Student: What chemical problem does this site pose for an antibody?

Tutor: The target, a RelE/ParE family toxin of a type II toxin-antitoxin system from Sphaerotilaceae, mixes greasy side chains with acidic and basic ones. A binder must cover the former without stranding the latter. All structures and outcomes here are computed, not measured.

Student: The target sequence is: MKLSSLQIEPEPLTALTVEAGKLLAAGKFSDLAERLGYAVALGRNPATAIQEDLRSSLAELGDTQLDYGAEPATRVKYFKPNDNNLYAVVECVLATTGGHGVLIELVVFGGGNEFHATLEQVSAAA

The starting Fv, numbered sequentially along each chain, is: VH: QVQLQQSGAELVKPGASVKLSCKASGYNFFKSRLQWVKQRPGQGLEWIGEIMSRYGFANYNQKFKGKATLTVDTSSSTAYMQLSSLTSEDSAVYYCANLRGIRDYWGQGTTLTVSS VL: DVVMTQTPLSLPVSLGDQASISCRSSQSDLDNRDYTYLHWYLQKPGQSPKLLIYKVSNRASGVPDRFSGSGSGTDFTLKISRVEAEDLGVYFCSQDGMMGSTFGGGTKLEIK

Here is the predicted structure of the unmutated complex.
Amino acid sequence: MKLSSLQIEPEPLTALTVEAGKLLAAGKFSDLAERLGYAVALGRNPATAIQEDLRSSLAELGDTQLDYGAEPATRVKYFKPNDNNLYAVVECVLATTGGHGVLIELVVFGGGNEFHATLEQVSAAA
Amino acid sequence: QVQLQQSGAELVKPGASVKLSCKASGYNFFKSRLQWVKQRPGQGLEWIGEIMSRYGFANYNQKFKGKATLTVDTSSSTAYMQLSSLTSEDSAVYYCANLRGIRDYWGQGTTLTVSS
Amino acid sequence: DVVMTQTPLSLPVSLGDQASISCRSSQSDLDNRDYTYLHWYLQKPGQSPKLLIYKVSNRASGVPDRFSGSGSGTDFTLKISRVEAEDLGVYFCSQDGMMGSTFGGGTKLEIK
Repeated sequence: MKLSSLQIEPEPLTALTVEAGKLLAAGKFSDLAERLGYAVALGRNPATAIQEDLRSSLAELGDTQLDYGAEPATRVKYFKPNDNNLYAVVECVLATTGGHGVLIELVVFGGGNEFHATLEQVSAAA
Repeated sequence: QVQLQQSGAELVKPGASVKLSCKASGYNFFKSRLQWVKQRPGQGLEWIGEIMSRYGFANYNQKFKGKATLTVDTSSSTAYMQLSSLTSEDSAVYYCANLRGIRDYWGQGTTLTVSS
Repeated sequence: DVVMTQTPLSLPVSLGDQASISCRSSQSDLDNRDYTYLHWYLQKPGQSPKLLIYKVSNRASGVPDRFSGSGSGTDFTLKISRVEAEDLGVYFCSQDGMMGSTFGGGTKLEIK
């Protein structure tokens, strides 16, 4: 997903990541994959990979469903200039119905006036 | 099963550098953040830093900036830690680990002895 | 920078006693108050640490129910209702955050 220099601020990045969490919780895996991709699909169809990794994460926690709350835990980390153009990571922990968490990460690459966000992973948080 | 296999014990002289390795198997290396932990004899655990395996981007405890350098080779699923300007204070067991969420994967530890 | 302080540093007990170990963080989780990644580890002699309790109060797989964790904010406690010989070792708390993990200094549980 292409981002402007205004969309890389903490509040817009948080809002984007929360929206990604809502799509995940609603089972809208194709919509999520079309918007943000899935960087760790590793040869799988991106929508299928997201669904599989969510199912695997929930099973690892002993849970069956996300229980997306009004205020998921989010954090934005910005990085110093580097050779990989890694600009920021946003972590968001989505509540499960069993009282655990599923971590999603968005990764932002770029510099200057051109940035791109991707869904990096879906995993058990604890 | 997830395994973190660390390189063997090292005996090095003060002022030298050493590079410790941690080979991962049994999970998706691209999804991991590998952590490094120091333990001196009879002492507690110190978090050194972590590296995002996919990007090679490291985050350090301020105490270890300039001492430790974390890298990865994704083609071999191996993480590395280089320790520079070694002193007797660097003699310890060093662990690599994957501890995010409910992860509890530890390497077996590498003993580093810095002796003249 | 977060500092984790454990007390006591050494805890001599008899088998069957209750044990209680305290962990105090210099700061609560700074970004979100609903999200606490405080864990407890046990390191037995000659072994790597092993996860005992995650996210304050959840027992890891295979951990007996005589182990319990509690706490919130900056103050956390690990309790062992009846100490057994296999419980000997050093107990560490840790706080996992965006800026990395911090471990407590450890509490050595020893049998009198």

Tell me whether light-chain p.Asp31Tyr affects binding.

Tutor: It seems to: predicted binding improves, making this the running best. Asp31 only grazes target Arg75. Tyrosine lies against Ala73, Thr74, Arg75 and Val93 and hydrogen-bonds to Arg75 and Glu91, so it probably suits this mixed surface by offering both a ring and a hydroxyl. The binder also shifts, bringing light-chain Met98 against target Val76.

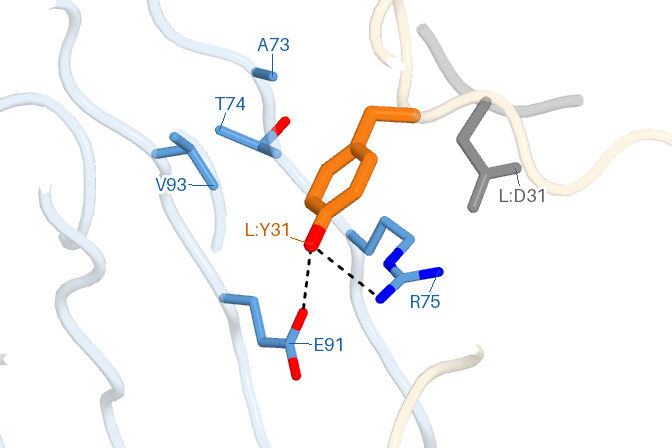
Light-chain p.Asp31Tyr near target Arg75, Glu91 and Val93, with the old side chain gray, the new orange and target residues blue. The close-ups each come from a single predicted structure, whose polar contacts are dashed; a bond that most other predictions lack is treated as absent in the text.

Student: Is light-chain p.Asp29Tyr + p.Met98Asp a poorer binder than the running best?

Tutor: Yes, predicted poorer. Tyr29 gains packing against target Arg75, but Asp98 abandons methionine's contacts with Val76, Lys77, Val89 and Glu91. Losing that nonpolar cover may be the cost, though the replacements aren't tested separately.

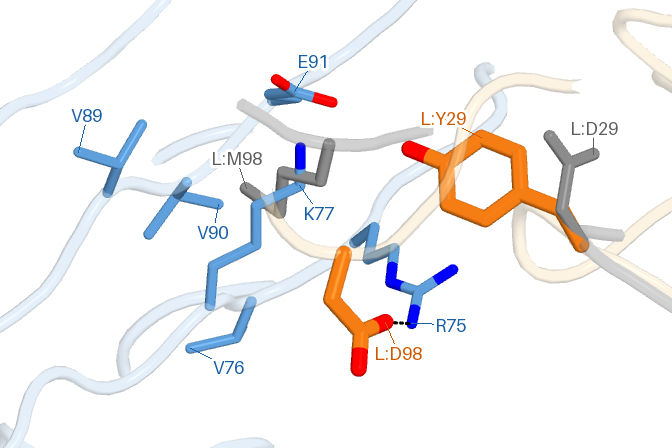
Light-chain p.Asp29Tyr + p.Met98Asp near target Arg75, Val76 and Val89.

Student: Explain briefly how light-chain p.Met99Val changes binding.

Tutor: It erodes predicted binding. Met99 rests on target Phe79. Shorter, branched valine may not reach, but the variant's placement is too uncertain to tell.

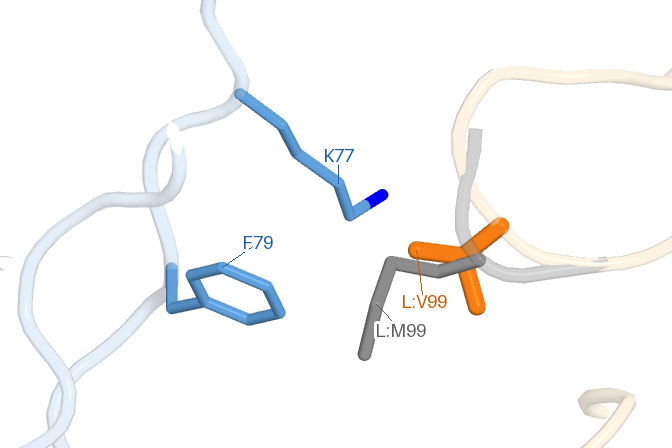
Light-chain p.Met99Val, overlaid on the earlier pose, near target Lys77 and Phe79.

Student: Is heavy-chain p.Arg54Tyr + light-chain p.Tyr31Trp predicted to be the better binder?

Tutor: No, predicted comparable, so the running best stands. Tyr54 keeps the hydrogen bond to target Ala39's backbone and adds packing against Val40 and Leu42. Trp31 covers much the same patch as tyrosine without its hydrogen bonds, and heavy-chain Tyr55 loses its bond to target Glu120. Gains and losses may cancel.

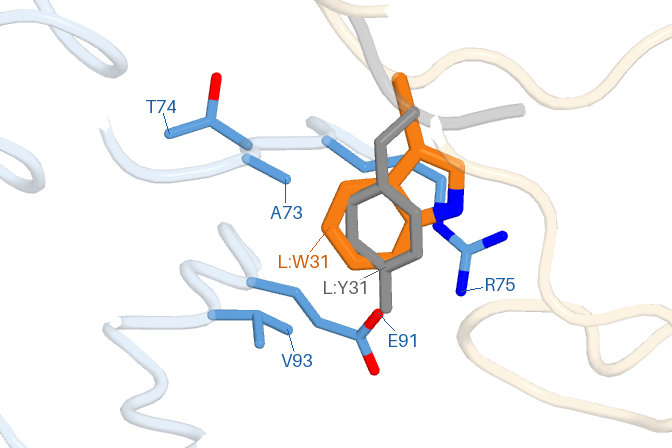
Light-chain p.Tyr31Trp near target Arg75, Glu91 and Val93.

Student: Tighter or looser after light-chain p.Asn32Arg?

Tutor: Looser, by prediction. Asn32 hydrogen-bonds with target Thr74, including backbone to backbone. Arginine may be too long for such close quarters, although no reliable pose emerges to confirm that.

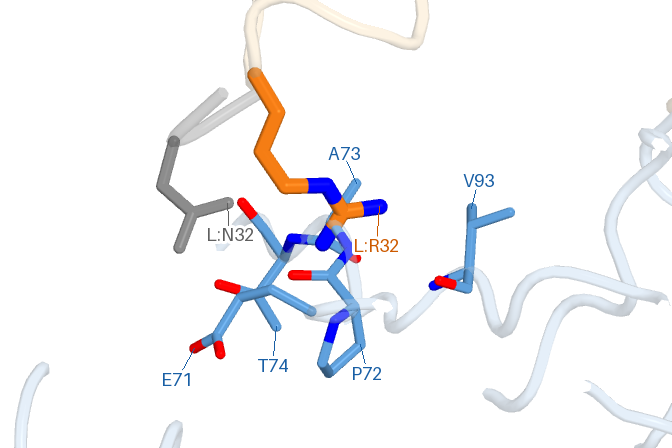
Light-chain p.Asn32Arg, overlaid on the earlier pose, near target Ala73 and Thr74.

Student: Does heavy-chain p.Ser32Ala affect binding?

Tutor: It doesn't appear to in the prediction. Neither residue holds a lasting contact with the target, so the hydroxyl seems dispensable. The running best keeps serine.

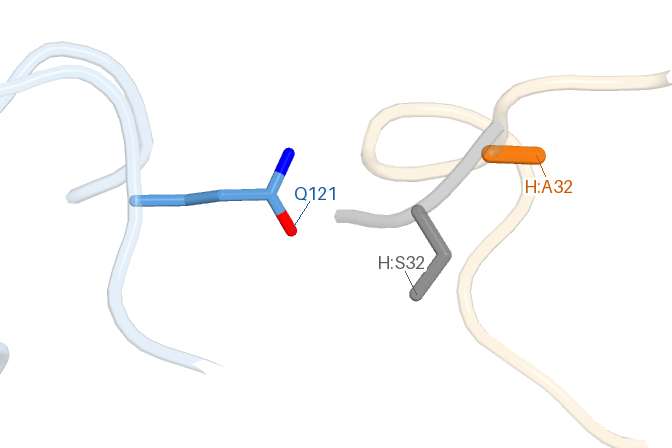
Heavy-chain p.Ser32Ala near target Gln121.

Student: Is heavy-chain p.Asn28Trp a poorer binder?

Tutor: Yes, predicted poorer. Asn28 has no stable contact, whereas tryptophan reaches target Leu42. Across the interface, light-chain Met98 loses target Val76. The contacts don't clearly explain the decline.

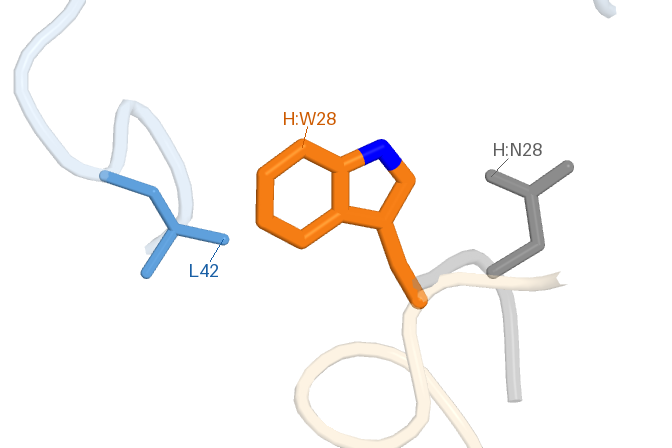
Heavy-chain p.Asn28Trp near target Leu42, with the old binder overlaid on the new pose.

Student: How does heavy-chain p.Arg33Asn change binding?

Tutor: It erodes modelled binding. Arg33 forms salt bridges with target Glu91 and Glu105, and short, neutral asparagine engages neither. These acids apparently favor a long, positive partner.

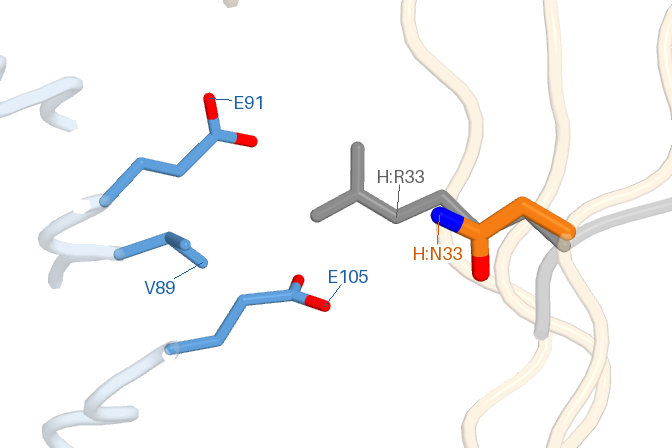
Heavy-chain p.Arg33Asn near target Glu91 and Glu105.

Student: Is heavy-chain p.Ile102Tyr + light-chain p.Arg33Lys predicted to bind better?

Tutor: No, predicted worse. Ile102 nestles against target Leu61 and Ala126, while tyrosine merely brushes Ala73. Lys33 gives up arginine's packing and its hydrogen bond to target Glu71's backbone. The binder shifts, and light-chain Met98 leaves target Arg75 and Val76. The ring may fit poorly, but either replacement could contribute.

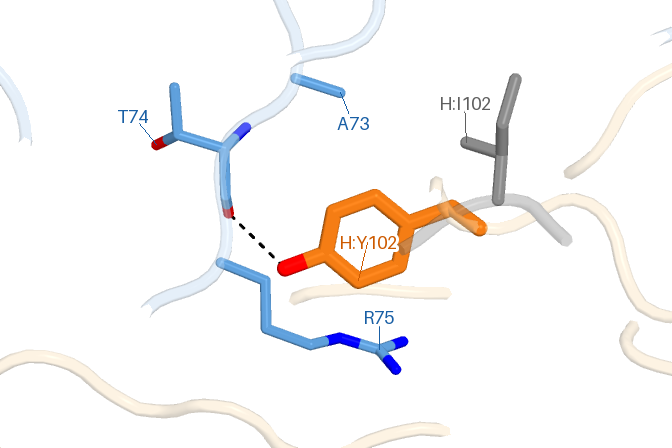
Heavy-chain p.Ile102Tyr near target Ala73 and Arg75, with the old binder overlaid on the new pose.

Student: Tighter or looser after heavy-chain p.Tyr55Ile + light-chain p.Arg33Lys?

Tutor: Much tighter, by prediction, and both enter the running best. Ile55 gives up tyrosine's contacts with target Glu120, keeps Phe109, and gains packing and a backbone hydrogen bond with Asn84. Neighboring heavy-chain Phe57 gains target Asn82. Lys33 again loses arginine's contacts, so I suspect the smaller isoleucine seats its loop better, though no variant isolates it.

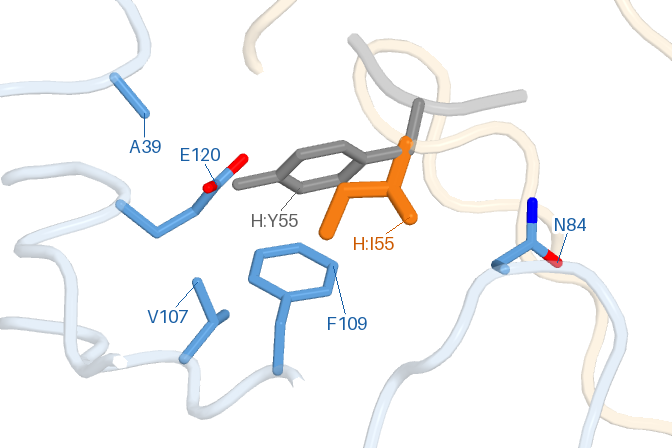
Heavy-chain p.Tyr55Ile near target Asn84, Phe109 and Glu120.

Student: Tell me whether heavy-chain p.Lys31Arg + light-chain p.Tyr37Asn affects binding.

Tutor: It seems to: predicted binding improves, and both are carried forward. Arg31 preserves lysine's salt bridge to target Asp53 and its backbone-mediated bonds with Gln121 and Val122. It adds packing against Asp53 and a side-chain bond to Gln121, plausibly because its broad guanidinium group offers more donors. Position 37 makes only glancing contacts before and after, but the credit can't be divided.

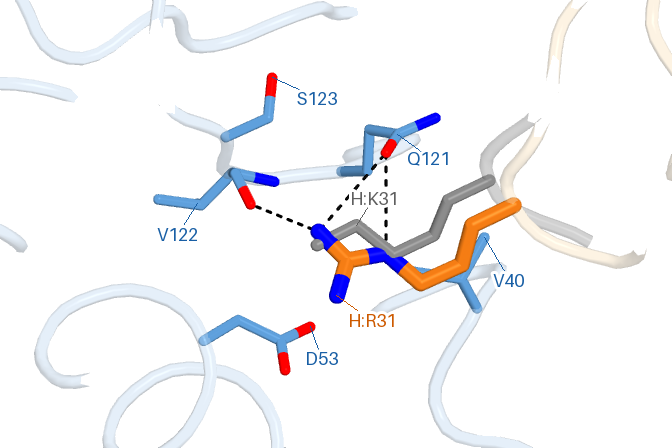
Heavy-chain p.Lys31Arg near target Asp53, Gln121 and Val122.

Student: Is light-chain p.Asn32Thr + p.Asn37Ser a poorer binder?

Tutor: No, predicted equivalent, and neither is kept. Threonine reproduces asparagine's hydrogen bonds and packing with target Thr74. Ser37 loses only a faint touch on target Arg75.

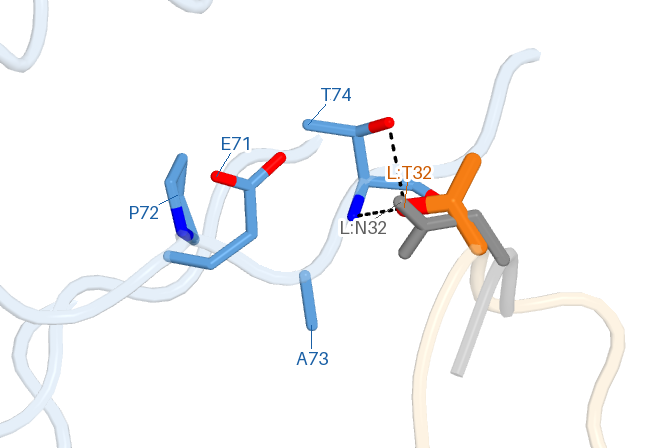
Light-chain p.Asn32Thr near target Ala73 and Thr74.

Student: Explain how heavy-chain p.Arg100His + light-chain p.Asp29Glu changes binding.

Tutor: It leaves predicted binding as is, so the running best stays. His100 replaces arginine's salt bridge to target Glu105 with a hydrogen bond and drops Ser123. Glu29 loses the bridge that aspartate now makes to target Arg75. New contacts, such as heavy-chain Met52 against target Glu120, may compensate.

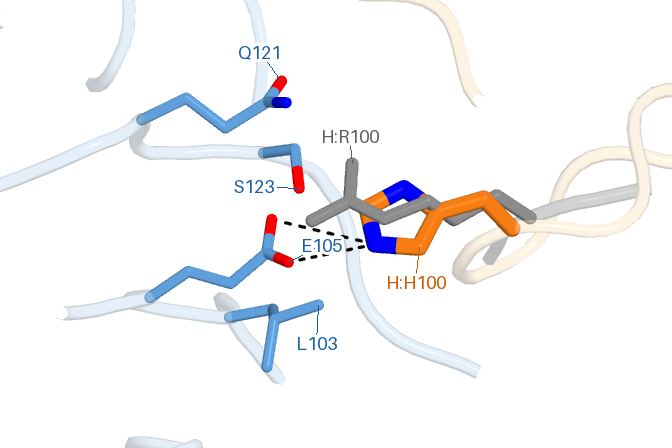
Heavy-chain p.Arg100His near target Glu105 and Ser123.

Student: Is light-chain p.Tyr35Phe + p.Met98Asp predicted to be better?

Tutor: No, predicted worse. Phe35 retains tyrosine's packing against target Ala73 and Val93. Asp98 makes a backbone hydrogen bond to target Lys77 but forfeits methionine's broad contact, including Val76, Val89 and Val90. Both Asp98 variants decline, suggesting without proving that a small acid suits this patch poorly.

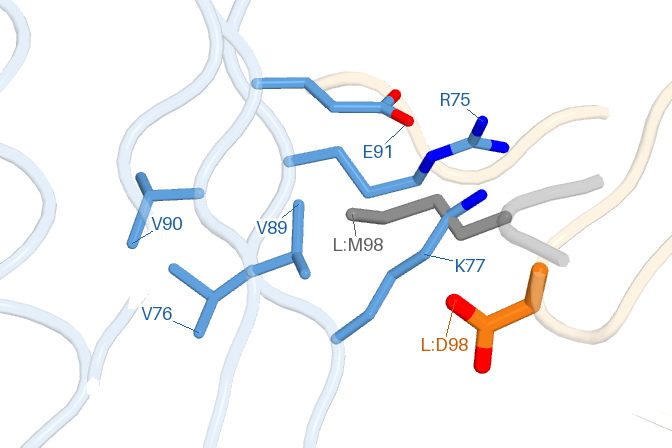
Light-chain p.Met98Asp near target Val76, Lys77, Val89 and Val90.

Student: Tighter or looser after light-chain p.Asn32Ser?

Tutor: Neither, in the prediction, so asparagine stays. Serine keeps the same interactions with target Thr74. Given the threonine and arginine results, small polar residues seem interchangeable here.

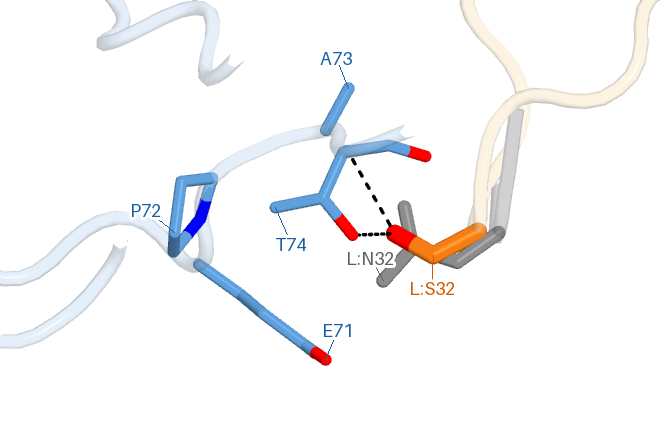
Light-chain p.Asn32Ser near target Ala73 and Thr74.

Student: Does heavy-chain p.Phe30Leu + p.Ile102Asp affect binding?

Tutor: It seems to: predicted binding weakens. Leu30 keeps target Leu42 but loses Val40. Asp102 surrenders isoleucine's packing against target Glu60, Leu61 and Ala126, and puts a negative charge beside Glu60. Repulsion and lost nonpolar contact could both matter.

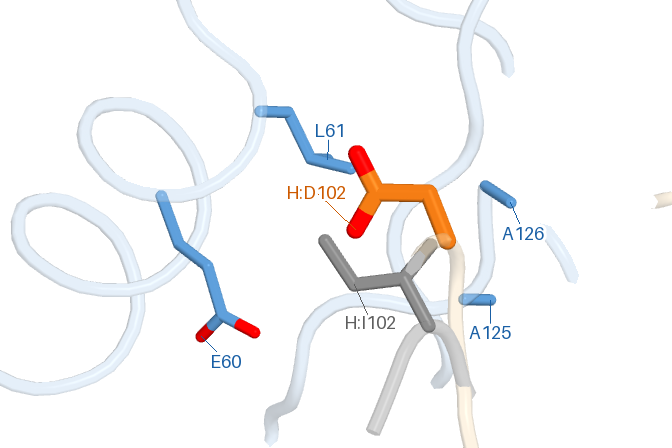
Heavy-chain p.Ile102Asp near target Glu60, Leu61 and Ala126.

Student: Which design comes out best overall?

Tutor: The one with heavy-chain p.Lys31Arg + p.Tyr55Ile and light-chain p.Asp31Tyr + p.Arg33Lys + p.Tyr37Asn. It is predicted to bind far better than the start, with a confidently modelled interface.

Its sequence is: VH: QVQLQQSGAELVKPGASVKLSCKASGYNFFRSRLQWVKQRPGQGLEWIGEIMSRIGFANYNQKFKGKATLTVDTSSSTAYMQLSSLTSEDSAVYYCANLRGIRDYWGQGTTLTVSS VL: DVVMTQTPLSLPVSLGDQASISCRSSQSDLYNKDYTNLHWYLQKPGQSPKLLIYKVSNRASGVPDRFSGSGSGTDFTLKISRVEAEDLGVYFCSQDGMMGSTFGGGTKLEIK

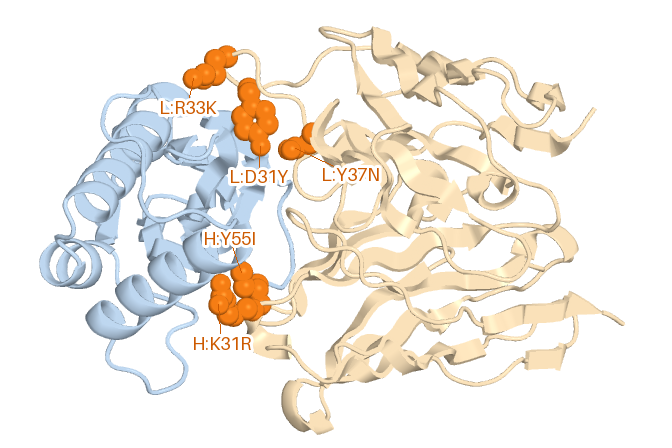
The final complex, with the target pale blue, the binder pale orange and side chains that differ from the start as orange spheres.

Student: So what does this target want?

Tutor: On the heavy chain, the predictions favor long, positive side chains at 31 and 33, facing target Asp53 and Glu105. They favor nonpolar ones nearby: Phe30 against target Val40 and Leu42, Ile55 against Asn84 and Phe109, and Ile102 against Leu61.

On the light chain, they favor an aromatic ring at 31 over target Arg75 and Val93, a small polar residue at 32 beside Thr74, and flexible methionines at 98 and 99 for the valine patch and Phe79.

They disfavor tryptophan at heavy-chain 28, asparagine at heavy-chain 33, arginine at light-chain 32 and valine at light-chain 99. With less certainty, since the evidence comes from paired replacements, they also argue against aspartate at light-chain 98 and against tyrosine or aspartate at heavy-chain 102.